Scientist: The target is a bacterial transcription activator effector binding domain-containing protein from Candidatus Cloacimonas sp.

Target sequence: MSETIYSQPYAVKIPPILVAKDRQVGHNPENELISRLHNRLEAEGIKLENMREFGFDIPVSREEQAEGKRGYEYWVQVPGFSYDIPGLQVESFKGGNYLALRIDNPFAEPCARIPEAWDRLVKYIEEQQITADDHHEAGVCLEEVSANQSMEVMTIYIRIKD

Starting minibinder: MDFKENALLIERTALRMIKKGNAKQAILIFNSQKQKLINAIEEEFEDDEEEAEEFLEFLEEIEQSVYEAAEEAQ

Here is the predicted structure of the unmutated complex.
């Protein structure tokens, strides 16, 4: 059974993790931002194998929005010694409770698959009368892209109240 | 690909989130999805700017609807 693009929504707890973070403004800021942060971490000798990574949109200035620009923030899980690396922005993410949904091969039809996944997850929250937790400046709605030997997978997350 | 159908999908998701009190995140996710749709429209109609503009104008109407809803939900 390989036709199921979207998982069912499921509850998950993201544990506390330490993250290096960076952000960028642009029309399509994600790829340059991710590459820049990865290159910086590798230059510091941080191995990225098995590290969790998350991305999410952030607000931009009124002027930037008028130009059609978006802001994106990216997090990479890092070890504790990373606090001592000059110029690296490191923060403790406390984690939380989330509803998640997995998307197989999200970039095969990104204009269809990713929006459909968000629609499904938001509908589930409404149908189950679940209370979303939007009182945080960061980590409310997350995207996590991963890959296995056969395909890319994206997991989307919406933070919920405990 | 049916770009108008995709535009309506992202609008519906945003409006649903706004109704549940999640307008800040609704706008952020909507803007991300909108840009991906713009990229796809421009790629599909690289040689037909007039047709691309038709879909982009429709998307602007959708965007106005979403932003008006978010403003009213204050």
């Amino acid at each position: 059974m390989s036709e199921t693009i979207y998982s069912q929504p499921y509850a998950v707890k993201i544990p506390p993790i330490l993250v290096a973070k960076d952000r960028q403004v642009g029309h399509n800021p994600e790829n340059e931002l991710i590459s820049r942060l990865h290159n910086r971490l590798e230059a510091e000798g941080i191995k990225l194998e098995n590290m969790r990574e998350f991305g999410f949109d952030i607000p931009v200035s009124r002027e930037e929005q008028a130009e059609g620009k978006r802001g994106y923030e990216y997090w990479v899980q890092v070890p504790g010694f990373s606090y001592d690396i000059p110029g690296l922005q490191v923060e403790s993410f406390k984690g939380g409770n989330y509803l998640a949904l997995r998307i197989d091969n999200p970039f095969a039809e990104p204009c269809a698959r990713i929006p459909e996944a968000w629609d499904r997850l938001v509908k589930y929250i409404e149908e189950q009368q679940i209370t979303a937790d939007d009182h945080h400046e960061a980590g409310v709605c997350l995207e996590e892209v991963s890959a296995n030997q056969s395909m890319e997978v994206m997991t989307i997350y919406i933070r919920i109240k405990d | 690909m049916d770009f108008k159908e995709n535009a309506l999908l992202i609008e519906r998701t945003a409006l649903r989130m706004i109704k549940k009190g999640n307008a800040k995140q609704a706008i952020l996710i909507f803007n991300s999805q909108k840009q991906k749709l713009i990229n796809a429209i421009e790629e599909e109609f690289e040689d037909d700017e007039e047709e691309a503009e038709e879909f982009l104008e429709f998307l602007e109407e959708i965007e106005q609807s979403v932003y008006e809803a978010a403003e009213e939900a204050q």

Colleague: All structures and binding effects here are model predictions, not experimental findings.

Scientist: What does p.Leu9Asn/p.Arg16Pro do in the binder's first helix?

Colleague: Predicted affinity falls sharply. In the starting design, our template, Leu9 rests against target Pro115, Glu116 and Asp119, while Arg16 lies along target Val122 and Lys123 and forms a salt bridge with Glu126. The mutant cannot be placed reliably. Asparagine removes hydrophobic surface, and proline removes a charge and tends to break helices, so either could be responsible.

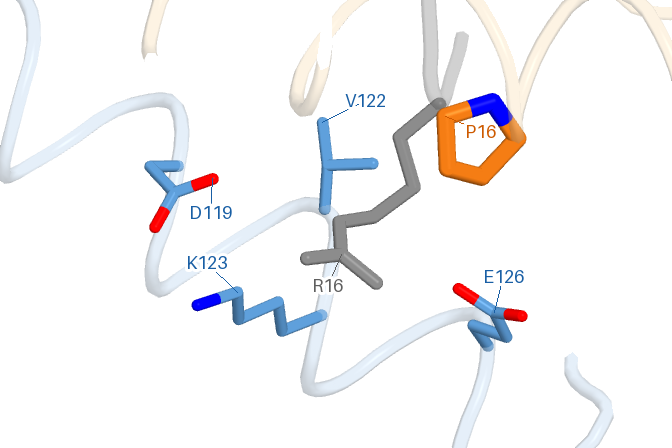
The site of p.Arg16Pro by target Asp119, Val122, Lys123 and Glu126, with old side chains gray, new ones orange and target residues blue in the close-ups. The close-ups each come from a single predicted structure, whose polar contacts are dashed; the text counts only contacts that most of the models share.

Scientist: And p.Leu28Ala/p.Gln33Met, in the second helix?

Colleague: The calculation disfavors it. Leu28 covers target Asp57, Ile58 and Pro59, whereas alanine meets Cys141 instead as the binder shifts. Met33 keeps glutamine's contact with target Pro115 and adds Trp118, but binder Ser32 loses its hydrogen bond to target Arg70. Leucine's bulk may help hold the helix in position.

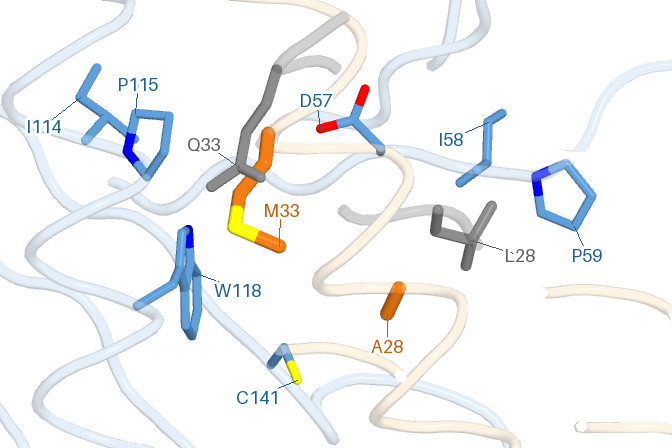
Mutations p.Leu28Ala/p.Gln33Met with target Asp57, Ile58, Pro59, Pro115, Trp118 and Cys141.

Scientist: How does p.Leu9Tyr/p.Ala40Ile fare?

Colleague: It is strongly disfavored, with no dependable binding arrangement. Tyrosine puts a large ring where Leu9 fits against the target's Pro115 helix, and isoleucine enlarges a second-helix residue that only grazes target Cys111. Crowding at either site is plausible, but there are no new contacts to inspect.

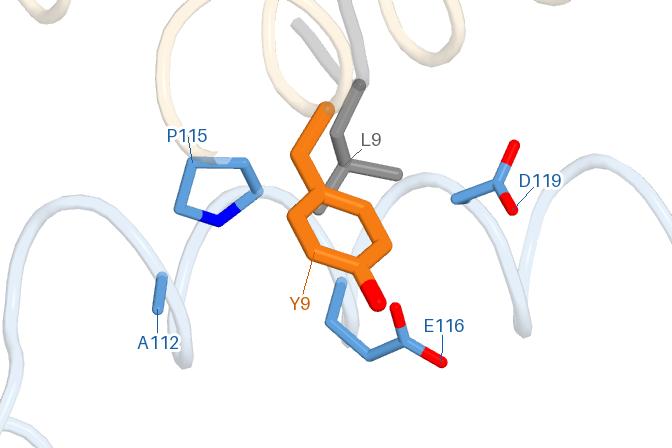
Mutation p.Leu9Tyr beside target Ala112, Pro115, Glu116 and Asp119.

Scientist: What about p.Asn22Trp/p.Gln35Tyr?

Colleague: Predicted affinity hardly moves, so the template stays. In the loop after the first helix, Asn22 touches target Asp134, and tryptophan extends this to Ile125, Thr131, Ala132 and Ile158. On the second helix, Tyr35 keeps target Arg70, trades His27 for Gly68 and hydrogen-bonds to the Gln65 backbone. The extra contact brings no net gain.

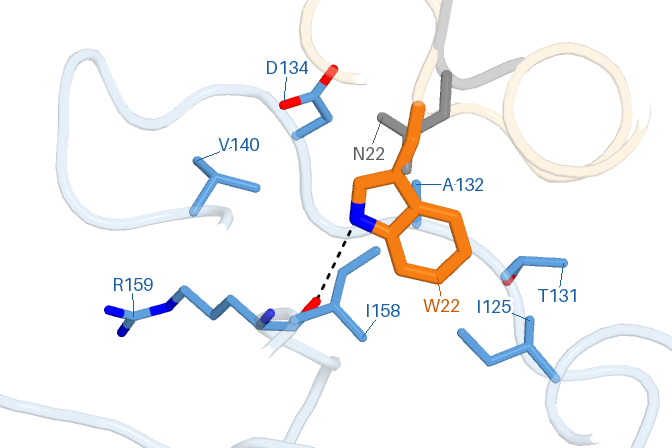
Mutation p.Asn22Trp among target Ile125, Thr131, Ala132, Asp134 and Ile158.

Scientist: What happens with p.Arg12Lys/p.Leu28Asn?

Colleague: Predicted affinity falls. Lys12, on the first helix, preserves arginine's salt bridge to target Asp119, and Asn28 meets the same Asp57, Ile58 and Pro59 as leucine. A polar amide probably suits the greasy isoleucine and proline less well, though the lysine could also contribute.

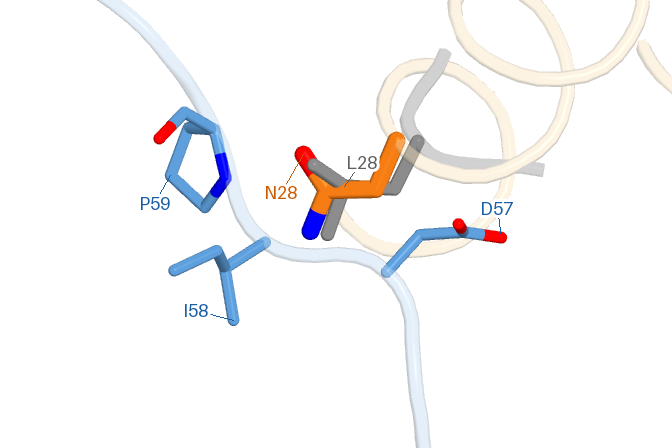
Mutation p.Leu28Asn facing target Asp57, Ile58 and Pro59.

Scientist: And p.Met1Phe/p.Asn22Leu?

Colleague: The calculation favors this mutant, and it becomes the template. At the binder's tip, Phe1 keeps methionine's contact with target Cys111 and adds Ala112. Leu22 reaches target Ala132 as well as Asp134, and binder Asn6 gains a hydrogen bond to the Cys111 backbone. Both new side chains cover a small nonpolar target residue, which may explain the gain, but their shares cannot be separated.

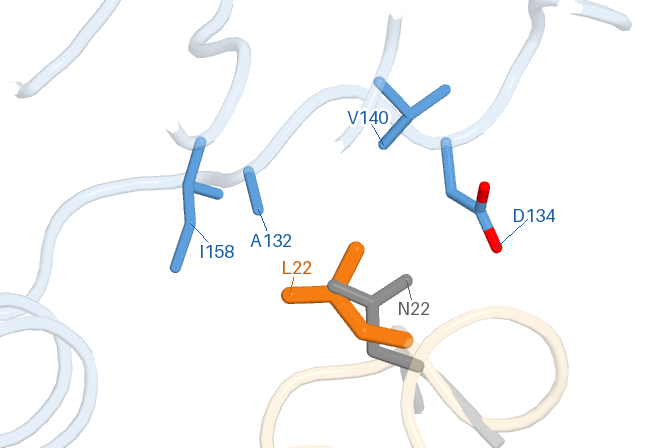
Mutation p.Asn22Leu near target Ala132, Asp134, Val140 and Ile158.

Scientist: What comes of p.Asn31Thr/p.Gln33Val?

Colleague: A steep fall in predicted affinity. Thr31, like asparagine, only brushes target Gln65 and Arg70, and Val33 still meets Pro115. Binder Asn6 loses its hydrogen bond to target Cys111, but the contacts hardly account for so large a drop. Both new residues branch close to the backbone, which may strain the second helix.

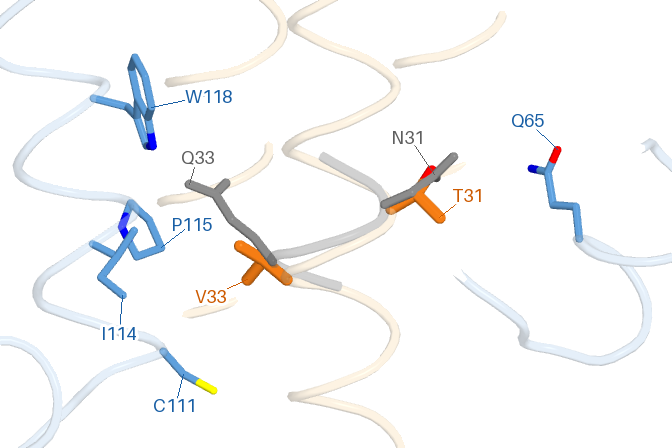
Mutations p.Asn31Thr/p.Gln33Val with target Gln65, Cys111, Pro115 and Trp118.

Scientist: How about p.Thr13Ala/p.Gln35Leu?

Colleague: The calculation is indifferent, and neither is kept. On the first helix, Thr13 touches target Trp118 and hydrogen-bonds to Asp119, while alanine merely touches Asp119. Leu35 keeps glutamine's contact with target Arg70 and adds Gly68. The hydrogen bond looks dispensable, unless leucine compensates for it.

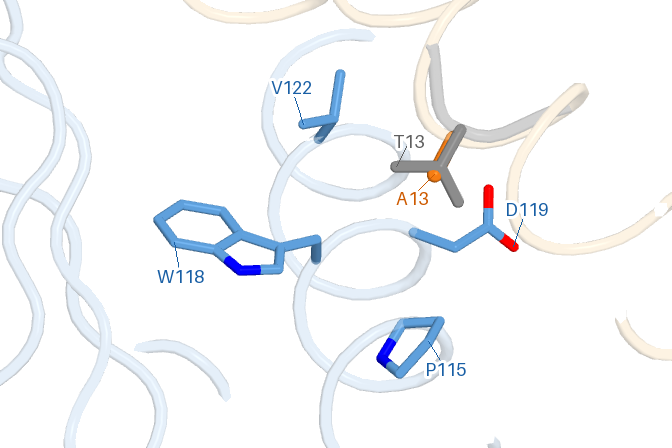
Mutation p.Thr13Ala by target Pro115, Trp118, Asp119 and Val122.

Scientist: What does p.Asn6Arg/p.Ile29Tyr give?

Colleague: Much the same predicted affinity, so the template stands. Arg6, on the first helix, gives up asparagine's hydrogen bond and just skims target Cys111 and Ala112. Tyr29, on the second, stays against target Trp118 but loses isoleucine's contact with Cys141. A ring seems tolerable here, perhaps because it still offers tryptophan a nonpolar face.

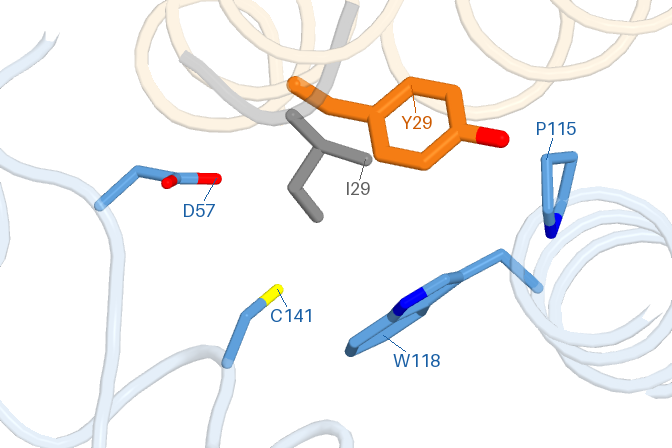
Mutation p.Ile29Tyr with target Asp57, Pro115, Trp118 and Cys141.

Scientist: And p.Asn6Ile/p.Gln33Asn?

Colleague: Predicted affinity rises, and both mutations enter the template. Ile6 replaces the backbone hydrogen bond with nonpolar contact on target Cys111 and Ala112, while the shorter Asn33 stays against Pro115. Binder Phe1, Thr13 and Arg16 also settle against target Glu109, Val122 and Glu126, respectively. The first helix appears better seated, though either mutation could be the cause.

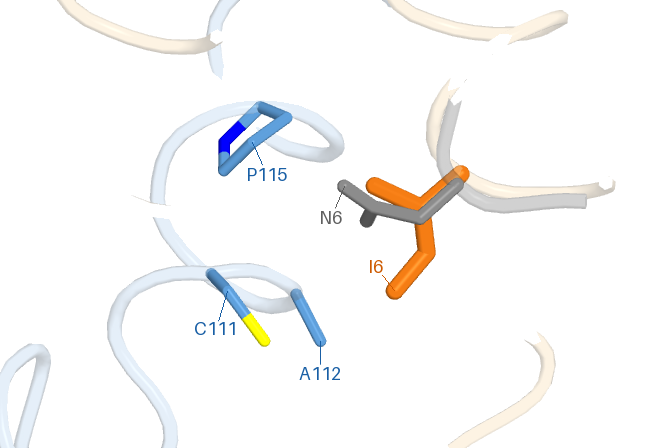
Mutation p.Asn6Ile next to target Cys111, Ala112 and Pro115.

Scientist: What is the result for p.Ile29Asn/p.Asn33Val?

Colleague: It is heavily disfavored by the calculation. Asn29 loses target Cys141 and presents a polar amide to Trp118. Val33 retains target Pro115, but binder Phe1 and Ile6 lose target Glu109 and Ala112, respectively. Valine at 33 again accompanies a large drop, although reduced hydrophobicity at 29 could matter as much.

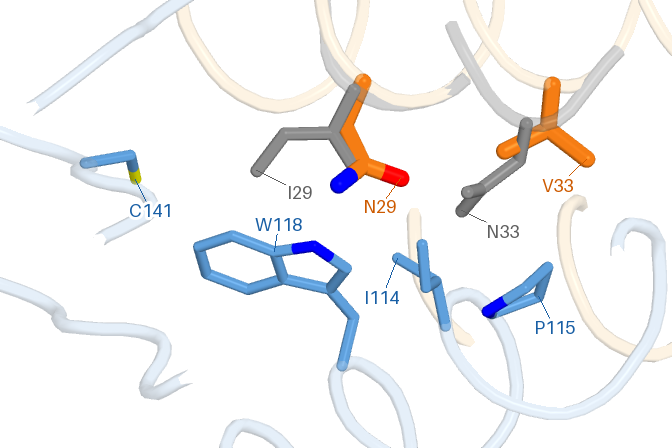
Mutations p.Ile29Asn/p.Asn33Val with target Ile114, Pro115, Trp118 and Cys141.

Scientist: And p.Leu9Ile/p.Lys20Leu, both in the first helix?

Colleague: Predicted affinity holds steady, and the template is unchanged. Ile9 keeps target Asp119 but lets go of Pro115 and Glu116. Leu20 exchanges lysine's hydrogen bond to the target Ile130 backbone for contact with Ile125 and Glu126. Position 9 may accept a hydrophobic residue of leucine's size, or the two changes may offset each other.

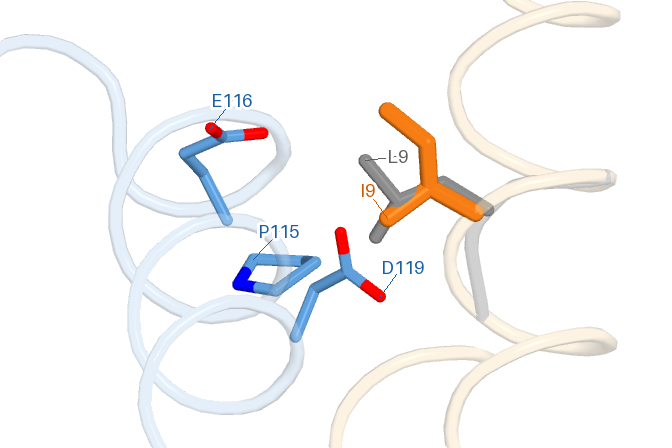
Mutation p.Leu9Ile beside target Pro115, Glu116 and Asp119.

Scientist: Where does p.Ile29Glu/p.Gln35Asn land?

Colleague: Far below the template in predicted affinity. Glu29 hydrogen-bonds to target Trp118, but loses Cys141 and brings a negative charge near Glu143. Asn35 stays by target Arg70 and now hydrogen-bonds to the His27 backbone. Charge repulsion and lost hydrophobic contact at 29 probably outweigh the new bonds.

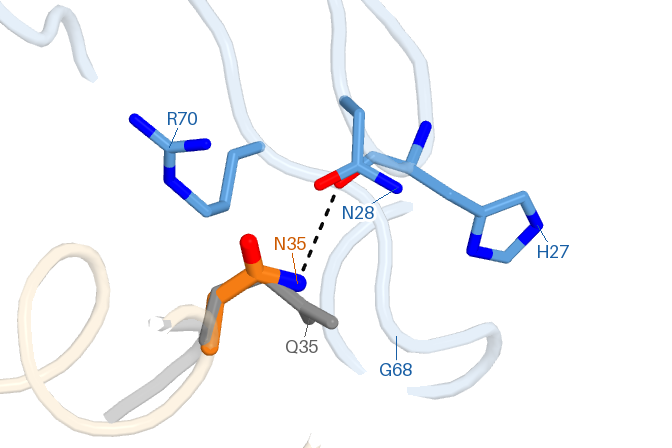
Mutation p.Gln35Asn among target His27, Asn28, Gly68 and Arg70.

Scientist: What about p.Ile6Ala/p.Gln25Lys?

Colleague: This mutant is disfavored. Ala6 has no lasting hold where isoleucine covers target Cys111 and Ala112, and binder Phe1 loses target Glu109. On the second helix, Lys25 keeps glutamine's contacts with target Val140 and Cys141, adding a salt bridge to Asp134 and a hydrogen bond to the His136 backbone. Such exposed polar contacts may not repay the loss of isoleucine.

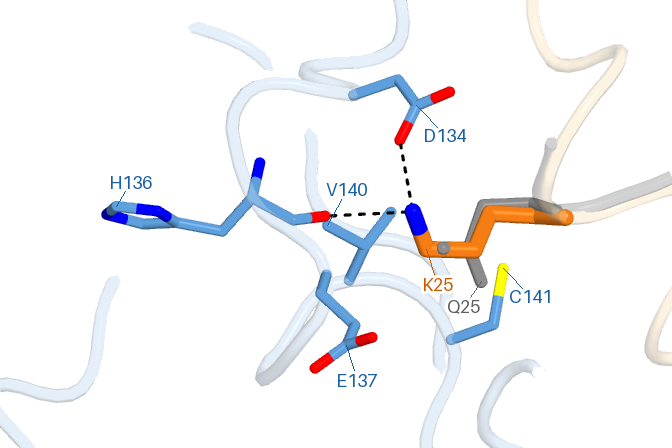
Mutation p.Gln25Lys with target Asp134, His136, Glu137, Val140 and Cys141.

Scientist: How does p.Leu22Gln/p.Leu28Phe do?

Colleague: Predicted affinity drops a long way. Gln22 keeps target Ala132 but loses Asp134. The binder shifts, with Phe28 leaving target Asp57, Ile58 and Pro59 for Phe56 and Cys141, and binder Thr13 losing target Trp118 and Asp119. The ring may be too bulky for leucine's site, though the loop mutation could share the blame.

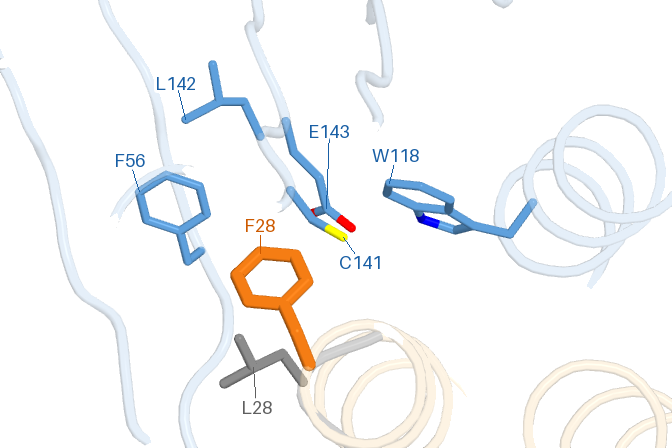
Mutation p.Leu28Phe near target Phe56, Trp118 and Cys141, with the old binder laid onto the new pose.

Scientist: And p.Phe1Val/p.Gly21Asn?

Colleague: The calculation sees little difference, so neither is adopted. Val1 gives up phenylalanine's contacts with target Cys111 and Ala112 and only grazes Glu109. In the loop, Asn21 is as marginal to target Asp134 as glycine. This suggests the ring at position 1 is not essential in this template.

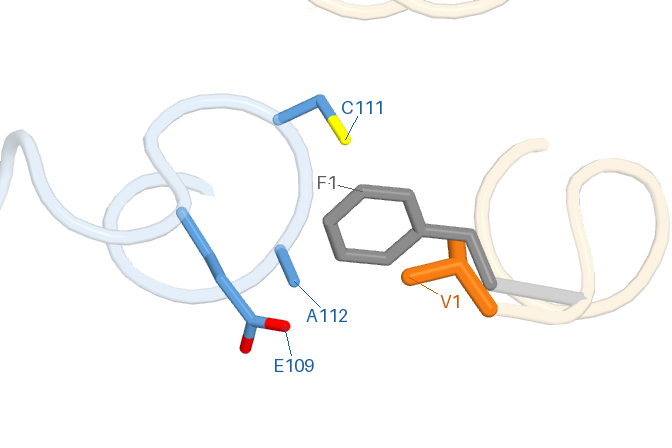
Mutation p.Phe1Val by target Glu109, Cys111 and Ala112.

Scientist: Which design is best overall?

Colleague: The one carrying p.Met1Phe/p.Asn6Ile/p.Asn22Leu/p.Gln33Asn. Its predicted affinity is far above the starting design's, and its interface is modelled with confidence.

Final sequence: FDFKEIALLIERTALRMIKKGLAKQAILIFNSNKQKLINAIEEEFEDDEEEAEEFLEFLEEIEQSVYEAAEEAQ

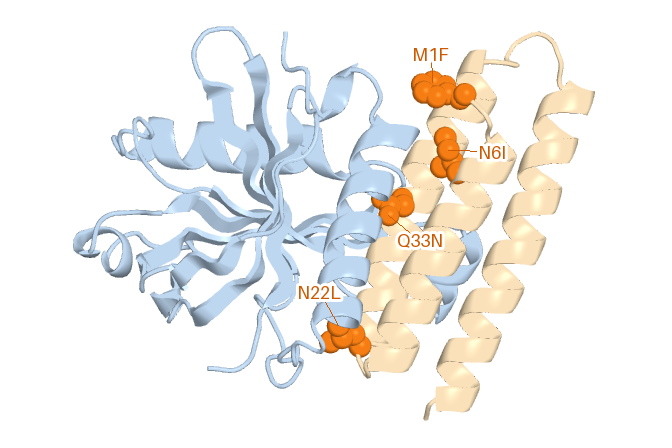
The whole final complex, with the target pale blue, the binder pale orange and side chains that differ from the start as orange spheres.

Scientist: So what does this target want from a binder?

Colleague: The predictions favor well-fitted, medium-sized hydrophobic side chains, although paired mutations make each assignment an inference. On the binder's first helix, that means isoleucine at 6 against target Cys111 and Ala112, and leucine or isoleucine at 9 by Asp119. Arginines at 12 and 16 complement target Asp119 and Glu126. In the loop, leucine at 22 suits target Ala132.

On the second helix, they favor leucine at 28 over target Ile58 and Pro59, a largely nonpolar residue at 29 against Trp118, and an amide, asparagine in the best design, at 33 beside Pro115. Binder positions 1, 13, 20, 21 and 35 look more forgiving.

The calculation disfavors mutants with asparagine or tyrosine at 9, proline at 16, alanine at 6, alanine, asparagine or phenylalanine at 28, asparagine or glutamate at 29, and valine at 33. Added hydrogen bonds and salt bridges do not appear to make up for lost hydrophobic fit.